# Substitutions in an antibody Fv against a PTS system IIA component

Target, PTS system IIA component: MIGIVIVAHGGLAKEYLLAVEHVVGKQDGMRAISIAADCDRPAKQAEICAAADAVDTGGGVVIVTDMFGGSPSNLALNASAREDRRIVYGANLPMLIKLAKSRNAPVQDAVRLSLEAGRKYINSFDGKV

Starting Fv (heavy chain H: and light chain L:, each numbered sequentially): VH: QVQLVQSGAEVKKPGASVKVSCKAFGYTFTDYLIHWVRQAPGQGLEWVGWIYPLSGLTNYAQKFQGRVTMTRDTSISTAYMELSRLRSDDTAVYYCARQGDDFELARSLAYWGQGTMVTVSS VL: DIQMTQSPSSVSASVGDRVTIACRASQSIYSILNWYQQRPGKAPQLLIYAASSLLSGVPSRFSGSGSGTDFTLTINSLQPEDFATYYCQQFLNFRATFGGGTKLEIK

The predicted pose of the binder on its target:
Amino acid sequence: MIGIVIVAHGGLAKEYLLAVEHVVGKQDGMRAISIAADCDRPAKQAEICAAADAVDTGGGVVIVTDMFGGSPSNLALNASAREDRRIVYGANLPMLIKLAKSRNAPVQDAVRLSLEAGRKYINSFDGKV
Amino acid sequence: QVQLVQSGAEVKKPGASVKVSCKAFGYTFTDYLIHWVRQAPGQGLEWVGWIYPLSGLTNYAQKFQGRVTMTRDTSISTAYMELSRLRSDDTAVYYCARQGDDFELARSLAYWGQGTMVTVSS
Amino acid sequence: DIQMTQSPSSVSASVGDRVTIACRASQSIYSILNWYQQRPGKAPQLLIYAASSLLSGVPSRFSGSGSGTDFTLTINSLQPEDFATYYCQQFLNFRATFGGGTKLEIK
């Protein structure tokens, strides 16, 4: 099964994990890591690498960050630097739910499906005329 | 004030190697990617690769894979690019550039060094 | 890798003219496109990021537009200091590529 590590500012990663588990049930091999503005960056990079390794069962690992650039995505680079690992920048609940439901697929397919879900369910409608 | 200061011009013979340095000032060196970009005389910009100084992780353009090595020394806030087995068509100005601070700007090359001329001639 | 094609390769124009420069990506890069200005003998400088966002201090006569594969840089009311070479660049998947450049010359 694909391992999942969510890395985000403040409490965002934990709240994403809780919200996903509310919808799809408890997810063994899914972890949340918080980035504070003043964190010890070498220690945080090591923590992300350790979490990726801890959730790796041989089916690959997807590391999800809240956005490109800044601490979460840069700190996740080493943990994602393997053939069967991917980094995804940007998250919403539909994307994460789809990823959690796709953990038995090849990692490249799970990422593709998750990105499609995340984009598909961000939309708007005009108000009443 | 973010500033990148590069080493001086180099003249090399074909088959040699060159190592260009890029010293960073005015920010935490380990926080941001350092890109390397080259420009042959009268030609356009060509991306060579980047290094993440915190870990030393690199990503190279396919054209340079196997000939380029990017390193850094975090104790002196300096990035390096080494190009081996030089040919005359490696004659170019080599720039270092730092990614922008955050979000959409982080996908840009926001701060540039002054460039280092490398001339490869027999 | 994603190829970036700029056109034209050069433009001759007069002070006060409106100039447009095109950039095309070989696949969708959404709005992850930057524009740089390079004056002769100088390092490139970032002008526009995210297709249309002007870097602080860039004159409002510069504008960028487009998304997906087709992008334009527009200079309204060309000034003498705008005669330079302009490059587009993408950084979608941690691997950057530049367009071939457009040299803007005084007529």

All structures and binding outcomes here were computed, not measured.

Candidate 1. H:Leu54→Ala + H:Ala106→Met, compared with the starting sequence, gave far worse predicted binding. H:Leu54 in CDR-H2 had rested against target Arg41, Pro42 and Gln45, and H:Ala106 in CDR-H3 against target Phe68 and Gly69. The variant could not be placed reliably on the target. Lost packing at H:54 or crowding at H:106 could each have been responsible. The starting sequence remained the parent sequence.

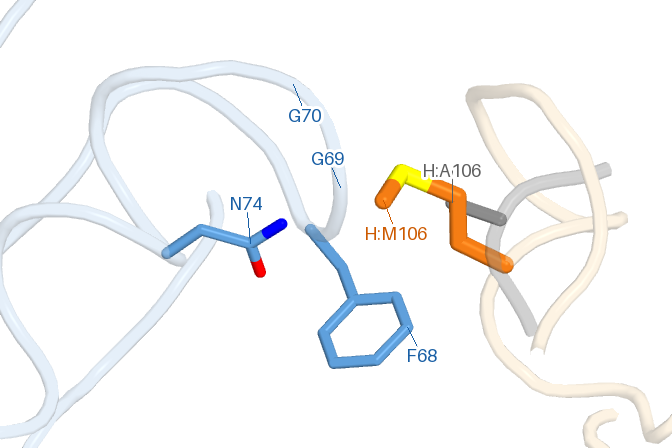
H:Ala106→Met, with the old side chain in gray, the new one in orange, and target Phe68, Gly69, Gly70 and Asn74 in blue. Throughout, dashed lines are the polar contacts of just the one model drawn; the description keeps to bonds found in a majority of the models.

Candidate 2. H:Tyr32→Arg + H:Arg107→Phe rendered the Fv a stronger predicted binder than the parent sequence. In CDR-H1, H:Tyr32 had only grazed target Asn74, whereas arginine hydrogen-bonded to the backbone of target Gly69. In CDR-H3, H:Phe107 kept the contact with target Phe68 and added target Tyr89. A phenyl ring plausibly suited these aromatic neighbours better than a charged group, though this candidate could not apportion the credit. Both substitutions were carried forward.

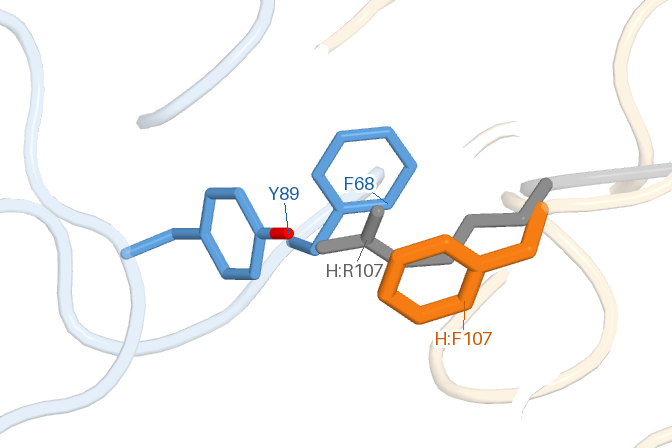
H:Arg107→Phe beside target Phe68 and Tyr89.

Candidate 3. Once H:Arg32→Leu was made, the Fv was predicted to grip the target more tightly than the parent sequence did. The hydrogen bond to target Gly69 disappeared, and leucine only brushed target Asn74, so the contacts did not explain the gain. Possibly the bond had not repaid the cost of drawing a charged side chain out of water. H:Leu32 was kept.

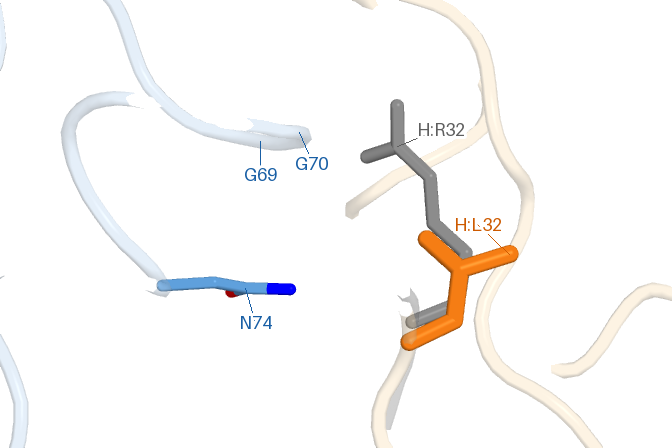
H:Arg32→Leu near target Gly69, Gly70 and Asn74.

Candidate 4. H:Leu54→Tyr sharply decreased predicted affinity relative to the parent sequence. Leucine had fitted against the target helix bearing Arg41, Pro42 and Gln45; with tyrosine, no dependable model of the complex emerged. The longer, rigid ring may have been too large for that spot. H:Leu54 stayed.

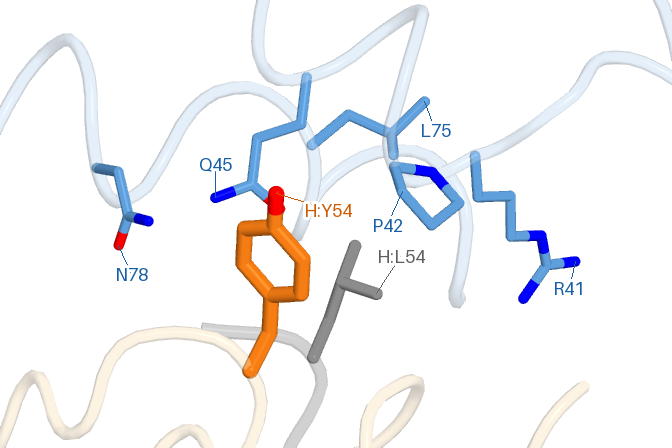
H:Leu54→Tyr with target Arg41, Pro42, Gln45, Leu75 and Asn78.

Candidate 5. For H:Phe107→Pro, binding was expected to be weaker than that of the parent sequence. Proline still met target Phe68 but no longer reached target Tyr89, and H:Leu54 lost its contact with target Gln45. The small ring probably covered less of the aromatic patch, and its constrained backbone may also have altered CDR-H3. The substitution was dropped.

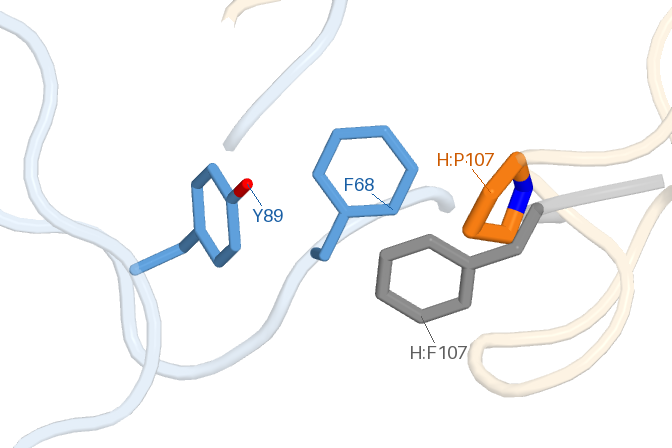
H:Phe107→Pro beside target Phe68 and Tyr89.

Candidate 6. With H:Ala106→Gly + H:Phe107→Ile, the modelled grip loosened relative to the parent sequence. H:Ala106 had packed against target Phe68, whereas glycine scarcely reached target Phe68 and Gly69. H:Ile107 held on to target Phe68 but, like proline, missed target Tyr89. Thinner packing at either position, or a more flexible loop, could have accounted for the decline. Neither substitution was kept.

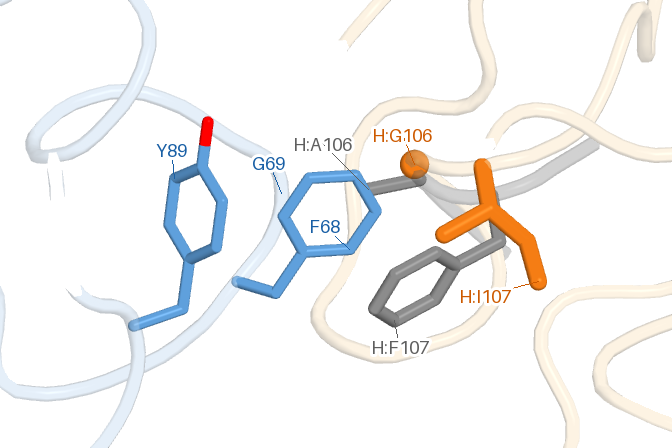
H:Ala106→Gly + H:Phe107→Ile with target Phe68, Gly69 and Tyr89.

Candidate 7. H:Asp31→Tyr, set against the parent sequence, came out about equivalent in predicted binding. This CDR-H1 position lost its salt bridge to target Arg41 but still packed against that residue and retained a backbone hydrogen bond to target Asn74. Either the charge pair contributed little, or the ring lying against arginine made up for it. The parent sequence kept H:Asp31.

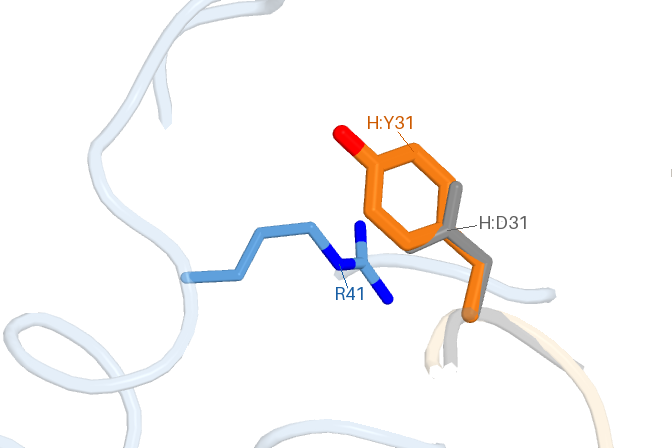
H:Asp31→Tyr next to target Arg41.

Candidate 8. H:Leu57→Thr made the Fv a more potent predicted binder than the parent sequence. In CDR-H2, leucine had touched target Leu77, Asn78 and Ala81, of which threonine kept only Leu77. Elsewhere, H:Leu33 gained packing against target Asn74, and H:Ser55 exchanged its hydrogen bond to target Asn78 for a packing contact. The shorter side chain may have let the neighbouring residues settle more favorably against this helix. H:Thr57 was carried forward.

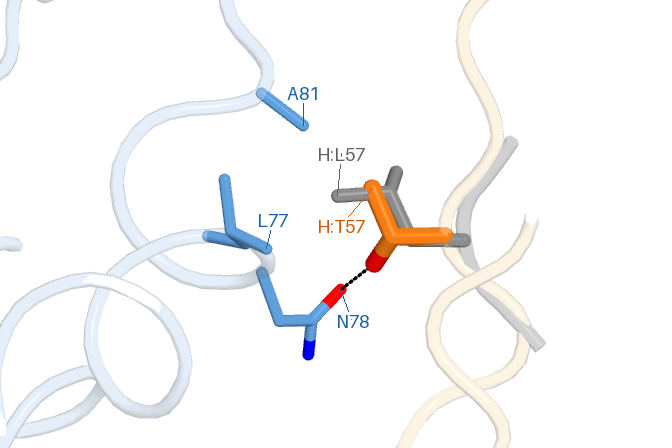
H:Leu57→Thr with target Leu77, Asn78 and Ala81.

Candidate 9. After L:Phe94→Lys, the Fv was predicted to hold the target far more loosely than the parent sequence did. The CDR-L3 phenylalanine had lain against target Phe68 and Leu77, whereas lysine hydrogen-bonded to target Ser80 instead. H:Asp31 also lost a backbone hydrogen bond to target Arg41, and H:Leu33 lost its packing against target Asn74. The new polar bond was apparently poor compensation for putting a charge in place of hydrophobic packing. L:Phe94 was retained.

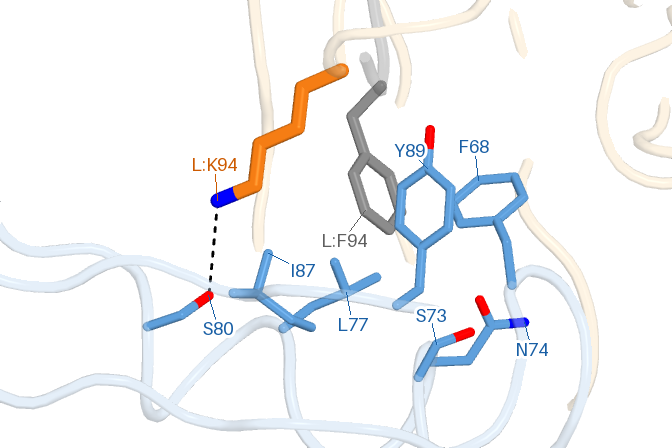
L:Phe94→Lys among target residues including Phe68, Leu77, Ser80 and Tyr89.

Candidate 10. L:Tyr30→Phe left predicted affinity about where it stood in the parent sequence. The CDR-L1 tyrosine had hydrogen-bonded to target Arg119, and phenylalanine packed against that residue instead. The hydroxyl therefore seemed dispensable, at least while a ring remained. The substitution was not adopted.

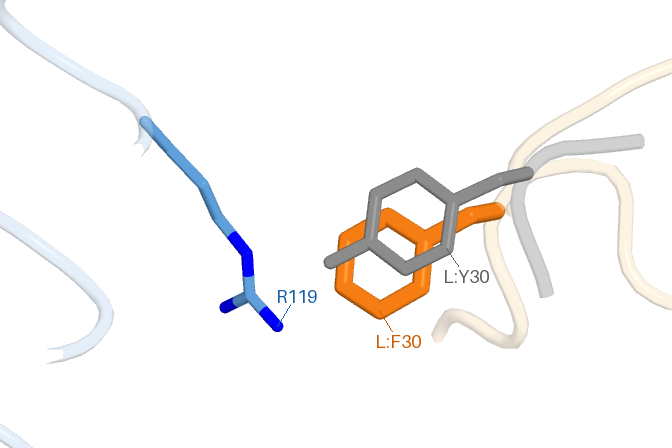
L:Tyr30→Phe next to target Arg119.

Candidate 11. For H:Leu33→His, expected binding was far weaker than that of the parent sequence. The CDR-H1 leucine had sat against target Asn74, and the variant yielded no trustworthy bound arrangement from which to read new contacts. A flat, polar imidazole may have fitted poorly or lacked hydrogen-bond partners there. H:Leu33 stayed.

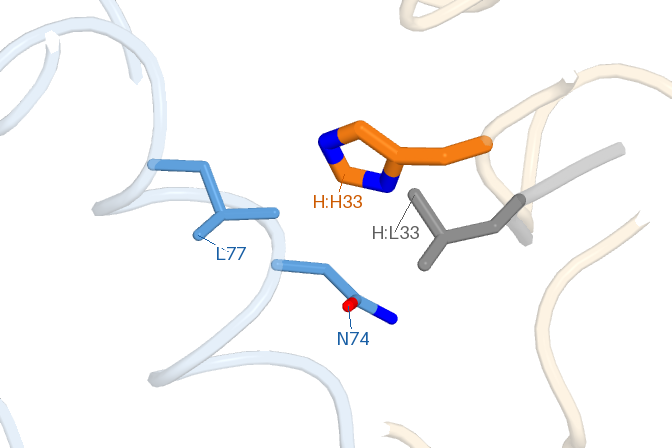
H:Leu33→His near target Asn74 and Leu77.

Candidate 12. With H:Thr57→Ser + L:Phe91→Trp, the predicted grip became much looser than that of the parent sequence. H:Thr57 had contacted target Leu77, and L:Phe91 in CDR-L3 had contacted target Phe68; the variant's position on the target was uncertain. Serine removed a methyl group and tryptophan added bulk, so a gap, a clash or both were possible. Both substitutions were discarded.

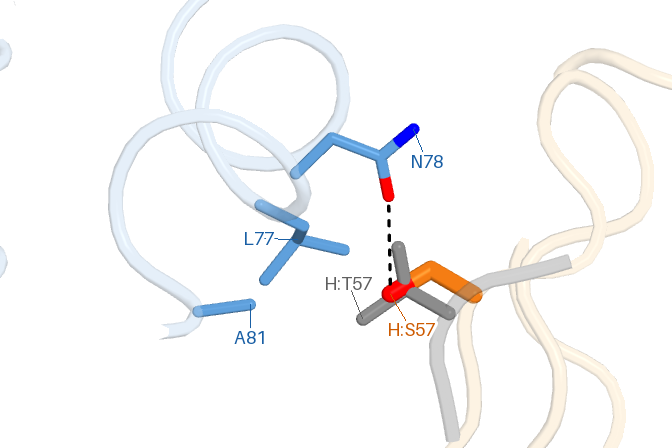
H:Thr57→Ser with target Leu77, Asn78 and Ala81.

Candidate 13. H:Ser55→Leu, compared with the parent sequence, was predicted to bind far worse. The CDR-H2 serine had packed against target Asn78. Leucine reached target Gln45 as well, but H:Leu33 lost its packing against target Asn74. The extra bulk may have propped the heavy chain away from the helix, outweighing the added local contact. H:Ser55 was retained.

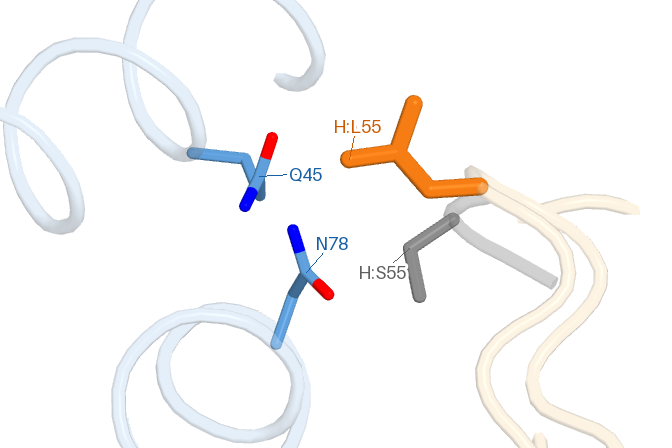
H:Ser55→Leu beside target Gln45 and Asn78.

Candidate 14. H:Tyr52→Phe + H:Phe107→Leu rendered the Fv a far less potent predicted binder than the parent sequence. H:Tyr52 in CDR-H2 had lain against target Asn74 and Leu77, and H:Phe107 against target Phe68 and Tyr89. The new complex could not be modelled with confidence. A cost for losing the aromatic ring at H:107 would have agreed with candidates 5 and 6, but the missing hydroxyl at H:52 could also have mattered. Neither substitution was kept.

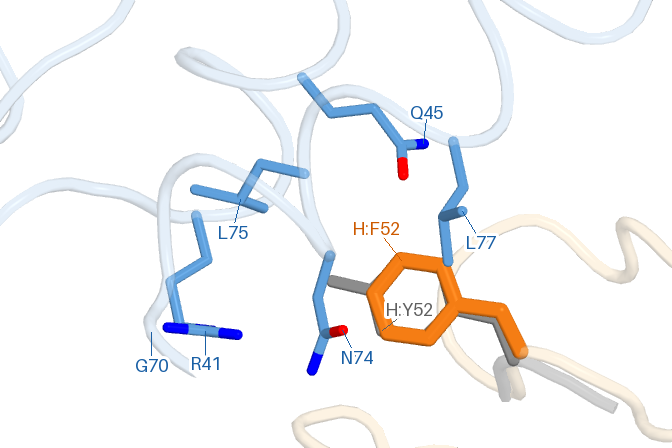
H:Tyr52→Phe among target residues including Arg41, Asn74, Leu75 and Leu77.

The best design overall was candidate 8, which carried H:Tyr32→Leu + H:Leu57→Thr + H:Arg107→Phe and was predicted to bind far better than the starting Fv.

Final sequence: VH: QVQLVQSGAEVKKPGASVKVSCKAFGYTFTDLLIHWVRQAPGQGLEWVGWIYPLSGTTNYAQKFQGRVTMTRDTSISTAYMELSRLRSDDTAVYYCARQGDDFELAFSLAYWGQGTMVTVSS VL: DIQMTQSPSSVSASVGDRVTIACRASQSIYSILNWYQQRPGKAPQLLIYAASSLLSGVPSRFSGSGSGTDFTLTINSLQPEDFATYYCQQFLNFRATFGGGTKLEIK

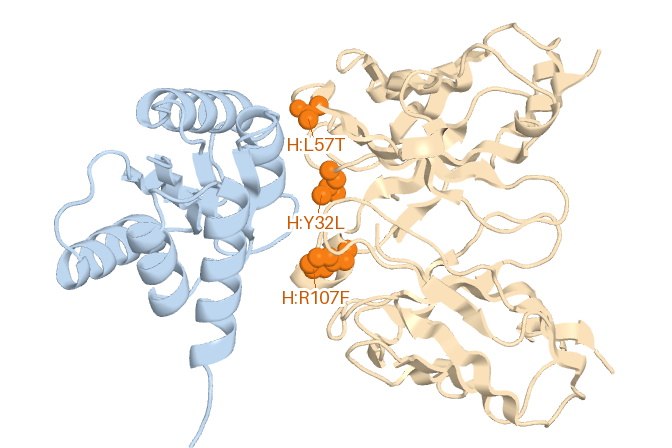
The whole final complex, with the target in pale blue, the Fv in pale orange and the side chains that differ from the start as orange spheres.

The predictions favored aromatic packing around target Phe68, supplied by H:Phe107, L:Phe91 and L:Phe94 alongside the small H:Ala106. H:Phe107 also reached target Tyr89, and L:Phe94 reached target Leu77. Along the target helix bearing Asn74, Leu77 and Asn78, they favored aliphatic H:Leu33 and compact residues at H:55 (serine) and H:57 (threonine). H:Trp50, H:Tyr52 and a hydrogen bond from H:Gln99 completed that surface, though none was tested alone. Leucine was preferred to tyrosine at H:54, against target Arg41, Pro42 and Gln45, and to arginine at H:32. The polar bonds from H:Asp31 and L:Tyr30 to target Arg41 and Arg119 appeared exchangeable for aromatic packing.

The predictions argued against added bulk at H:54 or H:55, histidine at H:33, lysine at L:94 and non-aromatic residues at H:107. Resizing H:Ala106 or enlarging L:Phe91 also looked unfavorable, but was tried only alongside other substitutions. Overall, they favored well-fitted nonpolar packing over an added hydrogen bond or a larger side chain.